# Nanobody replacements on a helical face of SP_1372

The nanobody covers a largely helical surface of the UPF0342 protein SP_1372, where aromatic and aliphatic side chains lie among glutamines. Every structure and effect on binding described here comes from computation, not experiment.

Target sequence: MSNIYDSANELSRGLRGLPEYKAVKAAKDAIAADAEASKIFTDYLAFQEEIQKLAQTGQMPDASFQAKMEGFGKQIQGNSLLSEFFTKQQQLAIYLSDIEKIVFEPVSELLK

Starting nanobody: QVQLVESGGGMVQPGGSLRLSCAASGHESTLDWGSWVRRAPGKGPEWVSSINPFTASMLYADSVKGRFTISRDNAKNTLYLQMNSLKPEDTALYYCAKKTSSIVGGERDWGQGTQVTVSS

Modelled complex:
Amino acid sequence: MSNIYDSANELSRGLRGLPEYKAVKAAKDAIAADAEASKIFTDYLAFQEEIQKLAQTGQMPDASFQAKMEGFGKQIQGNSLLSEFFTKQQQLAIYLSDIEKIVFEPVSELLK
Amino acid sequence: QVQLVESGGGMVQPGGSLRLSCAASGHESTLDWGSWVRRAPGKGPEWVSSINPFTASMLYADSVKGRFTISRDNAKNTLYLQMNSLKPEDTALYYCAKKTSSIVGGERDWGQGTQVTVSS
Repeated sequence: MSNIYDSANELSRGLRGLPEYKAVKAAKDAIAADAEASKIFTDYLAFQEEIQKLAQTGQMPDASFQAKMEGFGKQIQGNSLLSEFFTKQQQLAIYLSDIEKIVFEPVSELLK
Repeated sequence: QVQLVESGGGMVQPGGSLRLSCAASGHESTLDWGSWVRRAPGKGPEWVSSINPFTASMLYADSVKGRFTISRDNAKNTLYLQMNSLKPEDTALYYCAKKTSSIVGGERDWGQGTQVTVSS
């Protein structure tokens, strides 16, 4: 019987082997190789940081902030590399959610 | 804790349409994607569609592109899935889902699901 840290490392290696994980990695590599997609992606991530800071203050985004968010949505939808990445990320997230539920079920049982 | 209630499922013939609804109650994150996921008999979960509440970006699995449309009514905290041109392969229990960032549970908030059955 392996210790819990060995089991965690095995899970990490298994995640790297998932087709869904490999699809996200390939989509991210494709973005990195494309100048237009890379710029939009980098700008989007920086803007998400601003949104998180605003959320920490408890303020709602104003109309100009929302318009900027919608603008990023249009840029993402209009770029096949970005759309592919977010699509593959959604697919991977479902697997992660199932795995997370399995891993934390013993703790959830104690809190019921 | 967020409670999610799916509705709008039923039995339809191939080529038919259904509109699924997912009503959310309680506190929900406005930063996470709203999603539809389905489980066909004997199969694991399959991601169907997601919508970003901020960017309004809509993503679809290849198997449903052009036939399904996801939408959200922020005023009603309701997520929708319009399903057109339904095929027998779309038969499944459909769930709405939100990602939660809870460290303890780590679980997505899931509803009970609404059954969609497409058969002649």

Numbering is sequential along each chain, not by an antibody scheme. All replacements are in the binder, whose variable loops are CDR1, CDR2 and CDR3. Each design is built on, and compared with, the best design so far.

## p.His27Phe, p.Thr55Leu and p.Gly106Pro

Binder His27 (CDR1) has no steady partner, Thr55 (CDR2) rests on target Gly73, and Gly106 (CDR3) grazes target Glu100. What follows from making all three more hydrophobic?

By the model, binding is about as likely, so the start stays. Leu55 meets target Tyr44 and Met69, and Pro106 meets target Leu96 and Ser97, but new contacts need not bring a net gain.

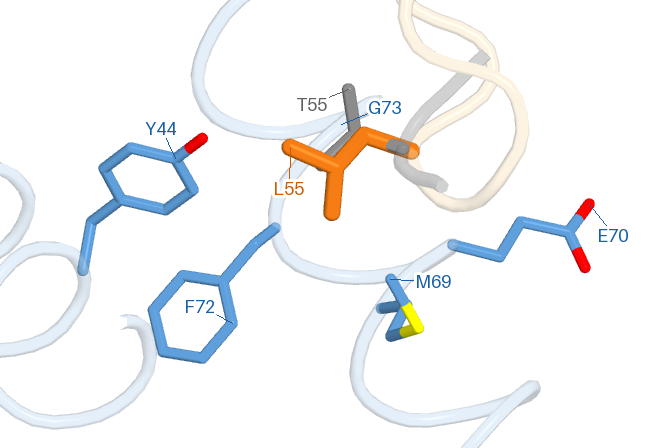
Position 55 in p.Thr55Leu is shown near target Tyr44, Met69 and Gly73, with the old side chain gray, the new orange and target residues blue. Each close-up shows one of several predicted models, with close polar atoms joined by dashes; a bond that most other predictions lack is treated as absent in the text.

## p.Ser50Thr, p.Ser57Lys and p.Leu59Ser

In CDR2, Ser50 hydrogen-bonds to target Gln90, Ser57 skims target Gly73, Ile76 and Gln77, and Leu59 lies against target Phe86. How do these replacements fare?

The design is less likely to bind, by the model, and is dropped. It cannot be placed reliably; losing leucine's nonpolar contact is one possible cause.

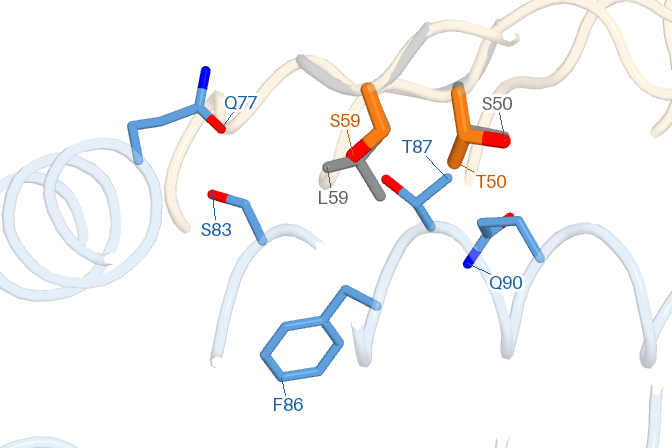
Laid onto the earlier pose, p.Leu59Ser and p.Ser50Thr appear near target Phe86 and Gln90.

## p.Trp33Leu, p.Thr55Leu and p.Ala56Gly

Trp33 in CDR1 contacts target Phe86 and Gln90, binder Thr55 meets target Gly73, and binder Ala56 lacks a lasting contact. What do two leucines and a glycine do?

Predicted binding becomes less likely, with no dependable pose, and the start remains. Losing the broad tryptophan ring or loosening the backbone with glycine could be responsible.

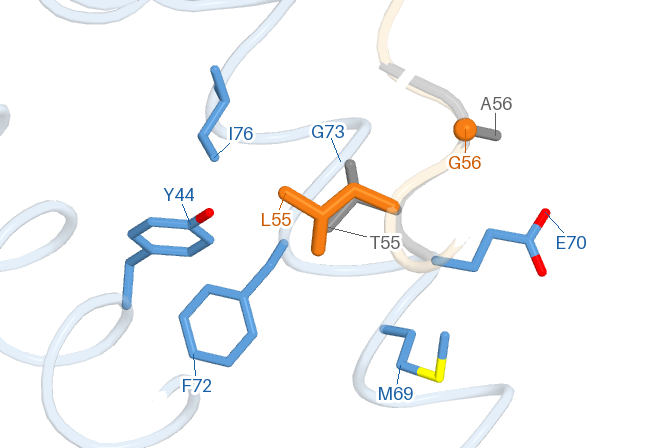
Target Tyr44, Met69 and Gly73 are drawn with p.Thr55Leu and p.Ala56Gly.

## p.Phe54Tyr, p.Ser57His and p.Leu59Asn

Binder Phe54 touches target Met69, binder Ser57 skims the helix around target Gln77, and binder Leu59 meets target Phe86. What happens with tyrosine, histidine and asparagine?

The model rates this design less likely to bind, so it is set aside. Its placement is uncertain, though added polarity at two nonpolar contacts may hurt.

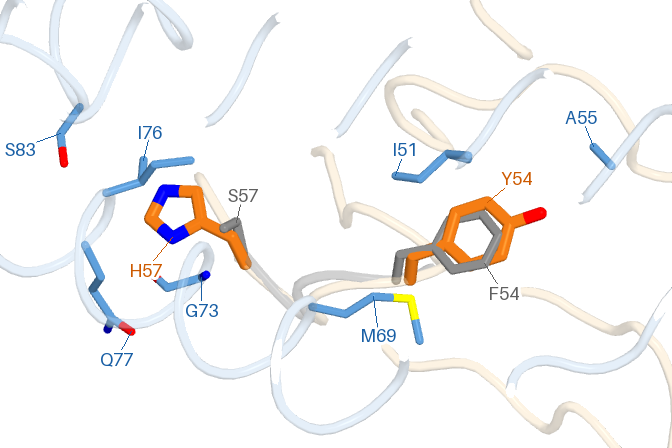
Here p.Phe54Tyr and p.Ser57His appear with target Met69, Gly73 and Gln77.

## p.Ser50Gln, p.Thr55Val and p.Ser57Asp

Binder Ser50 bonds to target Gln90, while binder Thr55 and Ser57 lie by target Gly73. How does the model respond to replacing all three?

It finds binding less likely and settles on no trustworthy arrangement, so the start stays. Glutamine might crowd its site, or aspartate might bury an unpaired charge.

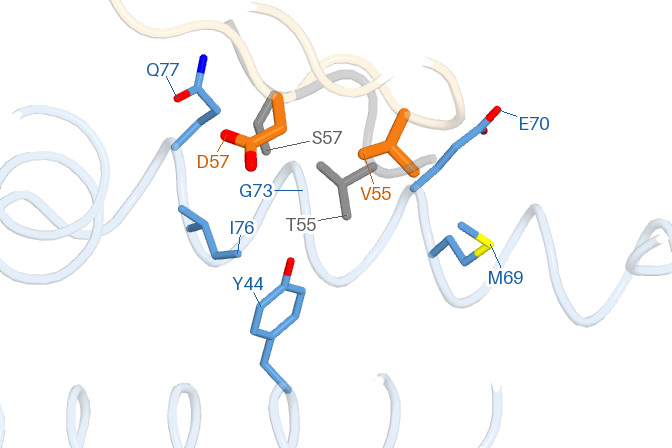
Overlaid on the earlier pose, p.Thr55Val and p.Ser57Asp are shown with target Gly73 and Gln77.

## p.Trp33Met and p.Leu59Asn

Binder Trp33 and Leu59 both lean on target Phe86. What comes of methionine and asparagine in their places?

Binding is less likely, by the model, and neither is kept. No reliable pose emerges, perhaps because both partners of that ring change at once.

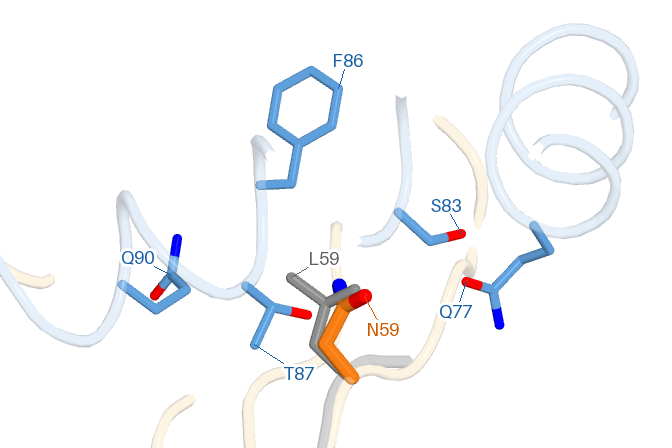
Laid onto the earlier pose, p.Leu59Asn is shown near target Ser83 and Phe86.

## p.Leu59Asp

What if only binder Leu59, against target Phe86, changes to aspartate?

This replacement alone makes modelled binding less likely and the pose uncertain, so leucine stays. A nonpolar contact seems important here, which fits the designs containing Ser59 or Asn59.

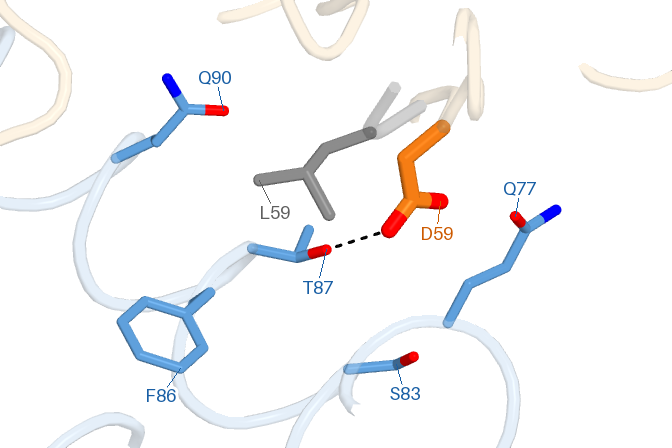
Target Ser83, Phe86 and Thr87 accompany p.Leu59Asp.

## p.Glu107Tyr

Glu107 in CDR3 holds no steady contact. What does tyrosine do there?

The design is more likely to bind, by the model, and becomes the best design so far. Tyr107 lies against target Ala93, Ile94 and Ser97, hydrogen-bonds to the side chain and backbone of target Gln90, and bonds through its own backbone to target Ser97. Tyrosine probably suits this helix by pairing a covering ring with a polar tip. Binder Lys99 also gains a bond to target Gln89.

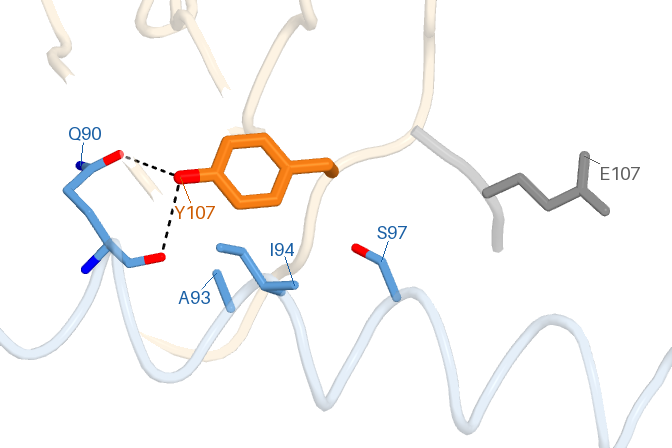
With the old binder laid onto the new pose, p.Glu107Tyr appears beside target Gln90, Ala93, Ile94 and Ser97.

## p.Leu31Lys and p.Ser101Thr

Leu31 (CDR1) touches target Ile51 and Ala55, and Ser101 (CDR3) hydrogen-bonds to target Gln48 and Gln52. How do lysine and threonine compare?

The predicted likelihood of binding hardly moves, and neither is adopted. Thr101 keeps both bonds, while Lys31 retains only target Ala55; gains elsewhere may compensate.

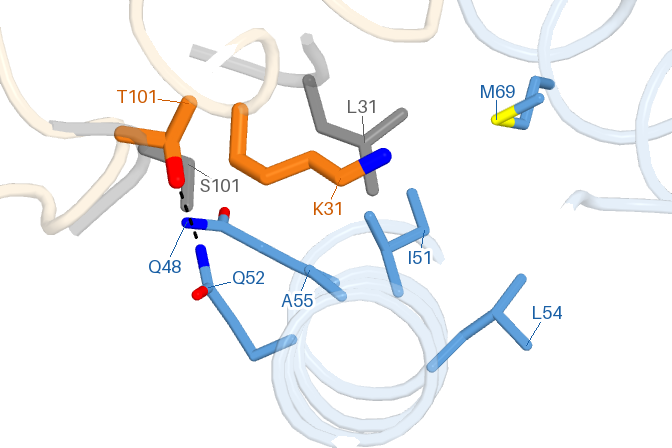
Target Gln48, Ile51, Gln52 and Ala55 are drawn with p.Leu31Lys and p.Ser101Thr.

## p.Ile103Thr and p.Gly106Ile

In CDR3, Ile103 contacts target Leu45 and Phe85, its backbone bonding to target Gln89, while Gly106 brushes target Ala93. What does shifting bulk along the loop do?

Modelled binding is about as likely, so the pair is left behind. Thr103 meets target Phe41, and Ile106 reaches target Leu96 and Glu100, possibly offsetting the lost contacts.

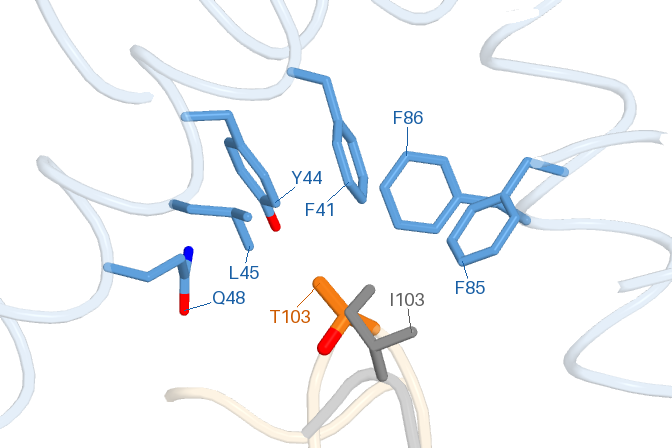
Here p.Ile103Thr is shown among target Phe41, Leu45 and Phe85.

## p.Asn52Tyr and p.Gly105Phe

Asn52 (CDR2) only grazes target Tyr44, as Gly105 (CDR3) does target Gln89, Ala93 and Leu96. What is the effect of two aromatic rings?

Together they make binding more likely, by the model, and both carry forward. Tyr52 settles against target Tyr44, Met69 and Gly73, whereas binder Phe105 remains peripheral. That suggests position 52 contributes more, though neither replacement is tested alone.

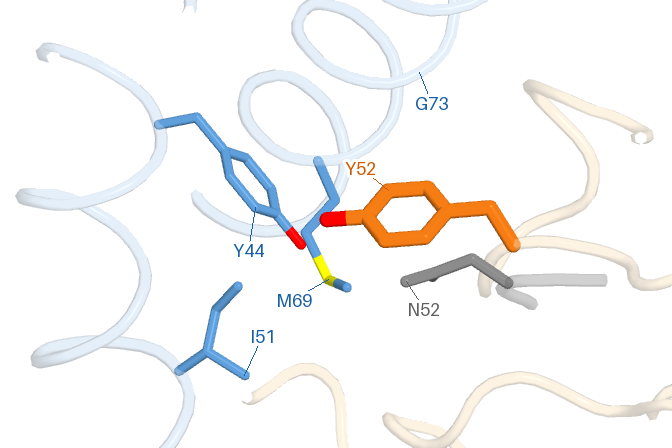
Target Tyr44, Met69 and Gly73 are shown with p.Asn52Tyr.

## p.Lys99His

Lys99 in CDR3 hydrogen-bonds to target Gln89 and lies along target Ala93. How does histidine fare?

The model makes it less likely to bind, so lysine stays. His99 bonds to target Gln90 instead, and binder Ser50 loses its packing there. Lysine's length and flexibility probably let it reach partners that histidine cannot.

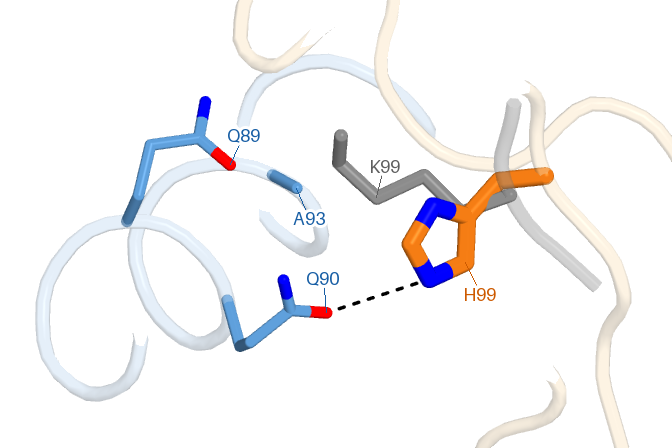
The view shows p.Lys99His with target Gln89, Gln90 and Ala93.

## p.Ser50Gly and p.Ser101Asn

Binder Ser50 bonds to target Gln90; binder Ser101 touches target Ile51 and makes a backbone bond to target Gln48. What changes with glycine and asparagine?

Predicted binding is about equally likely, and both serines stay. Gly50 loses its contact, while Asn101 adds a hydrogen bond to target Tyr44. The effects may cancel, or both may be small.

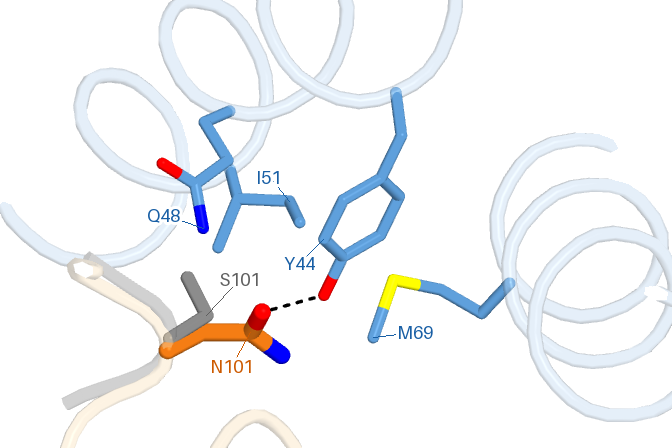
Here p.Ser101Asn appears beside target Tyr44, Gln48 and Ile51.

## p.Trp33Ser and p.Ser102Tyr

Binder Trp33 rests on target Phe86, and Ser102 (CDR3) skims target Gln48 and Gln52. What if one position loses a ring and the other gains one?

This design is far less likely to bind, by the model, and is dropped. Neither new residue holds a steady contact. Losing tryptophan is the plausible cause, consistent with the Leu33 and Met33 designs, although none isolates it.

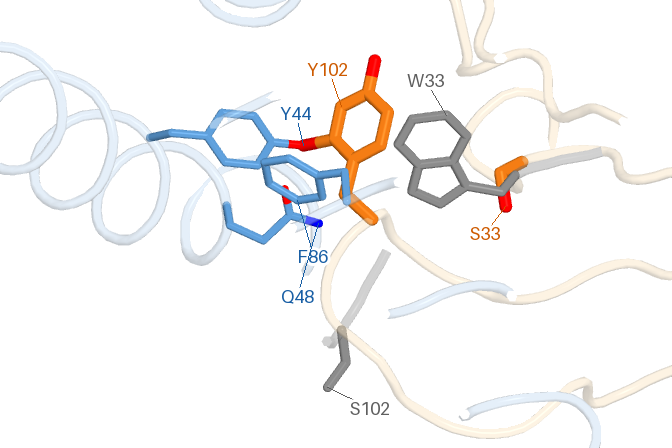
With the old binder laid onto the new pose, p.Ser102Tyr and p.Trp33Ser appear with target Tyr44, Gln48 and Phe86.

## p.Tyr52Phe, p.Met58Gly and p.Ser101Met

Binder Tyr52 covers target Tyr44, Met69 and Gly73, Met58 (CDR2) grazes target Gln77, and binder Ser101 meets target Gln48 and Ile51. How does this trio fare?

Binding becomes more likely in the model, making this the best design so far. Phe52 adds target Phe72, and Gly58 makes a backbone bond to target Gln77. Met101 lies against target Tyr44 and Ile51, its backbone bonding to that tyrosine. Fuller nonpolar packing may explain the gain, but the credit cannot be divided.

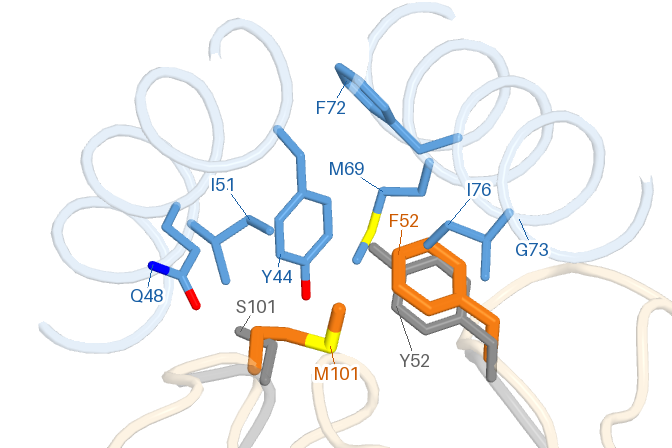
Target Tyr44, Ile51, Met69 and Phe72 are drawn with p.Tyr52Phe and p.Ser101Met.

## p.Ile103Val

Binder Ile103 touches target Phe85 and Phe86, with backbone bonds to target Gln48 and Gln89. Does one carbon fewer matter?

The model finds binding about as likely, so isoleucine remains. Valine preserves those contacts and adds target Leu45, suggesting that either branched side chain fits.

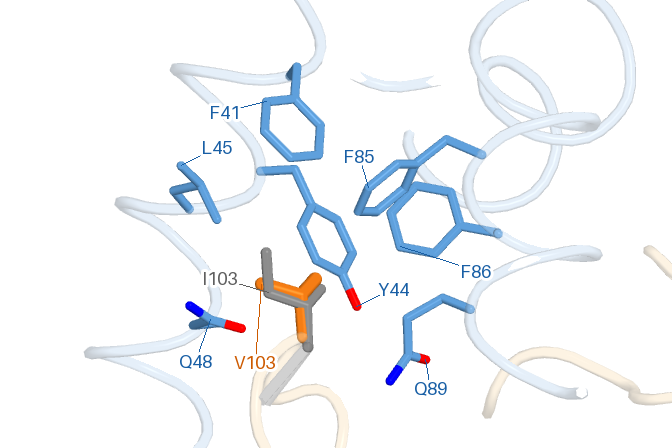
The view shows p.Ile103Val among target Leu45, Phe85 and Phe86.

## p.Leu31Tyr, p.Met101Thr and p.Tyr107Phe

Binder Leu31 nestles among target Ile51, Leu54, Ala55, Pro61 and Met69. Binder Met101 covers target Tyr44 and Ile51, and binder Tyr107 bonds to target Gln90. What follows from replacing all three?

The computed likelihood of binding holds roughly level, and none is kept. Tyr31 trades target Met69 for a bond to the backbone of target Gln59, and Thr101 loses packing against target Tyr44. Phe107 gives up the bonds to target Gln90 but keeps its other contacts, so the ring may matter more than the hydroxyl.

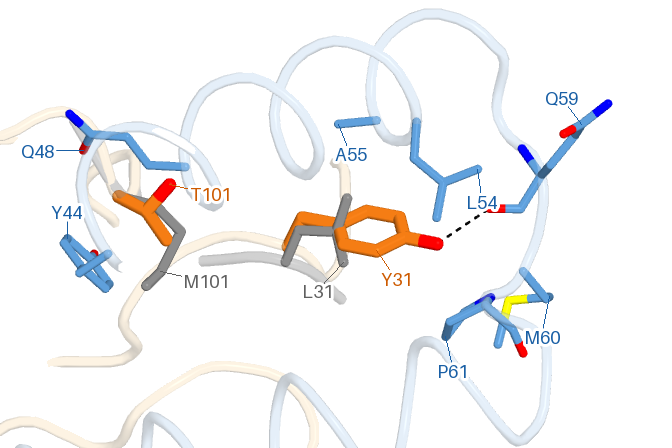
Here p.Leu31Tyr and p.Met101Thr appear with target Tyr44, Leu54, Gln59 and Pro61.

## The best design overall

By the model, this design is far more likely to bind than the start. It carries p.Asn52Phe (by way of tyrosine), p.Met58Gly, p.Ser101Met, p.Gly105Phe and p.Glu107Tyr.

Final nanobody: QVQLVESGGGMVQPGGSLRLSCAASGHESTLDWGSWVRRAPGKGPEWVSSIFPFTASGLYADSVKGRFTISRDNAKNTLYLQMNSLKPEDTALYYCAKKTMSIVFGYRDWGQGTQVTVSS

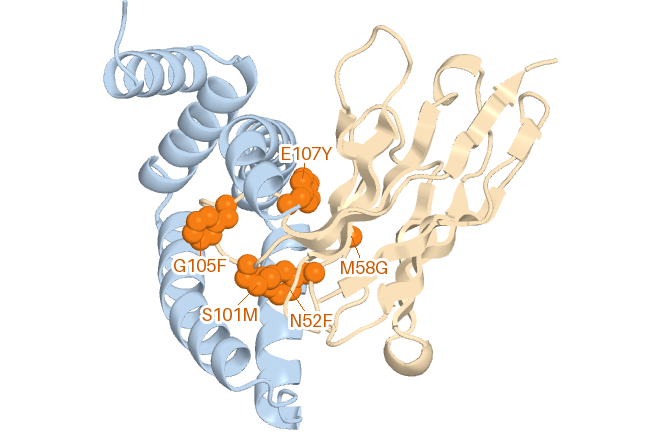
The final complex shows the target in pale blue and the binder in pale orange, with side chains that differ from the start as orange spheres.

## What this target wants from a binder

The predictions favor an aromatic residue at binder position 107, against target Ala93 and Ile94; tyrosine there gives the only gain isolated to one replacement. In combination, they favor a ring at 52 and methionine at 101 around target Tyr44, with glycine at 58. Isoleucine or valine at 103 suits target Phe85 and Phe86.

The modelled interface also uses the binder's framework: Val37 and Pro45 meet target Ile94, Trp47 covers target Thr87, Gln90 and Gln91, and Arg39 forms a salt bridge with target Asp98.

The predictions favor keeping binder Trp33 and Leu59 against target Phe86, and binder Lys99 within reach of target Gln89. They argue against polar or charged residues at 59, histidine at 99 and, less certainly, smaller side chains at 33.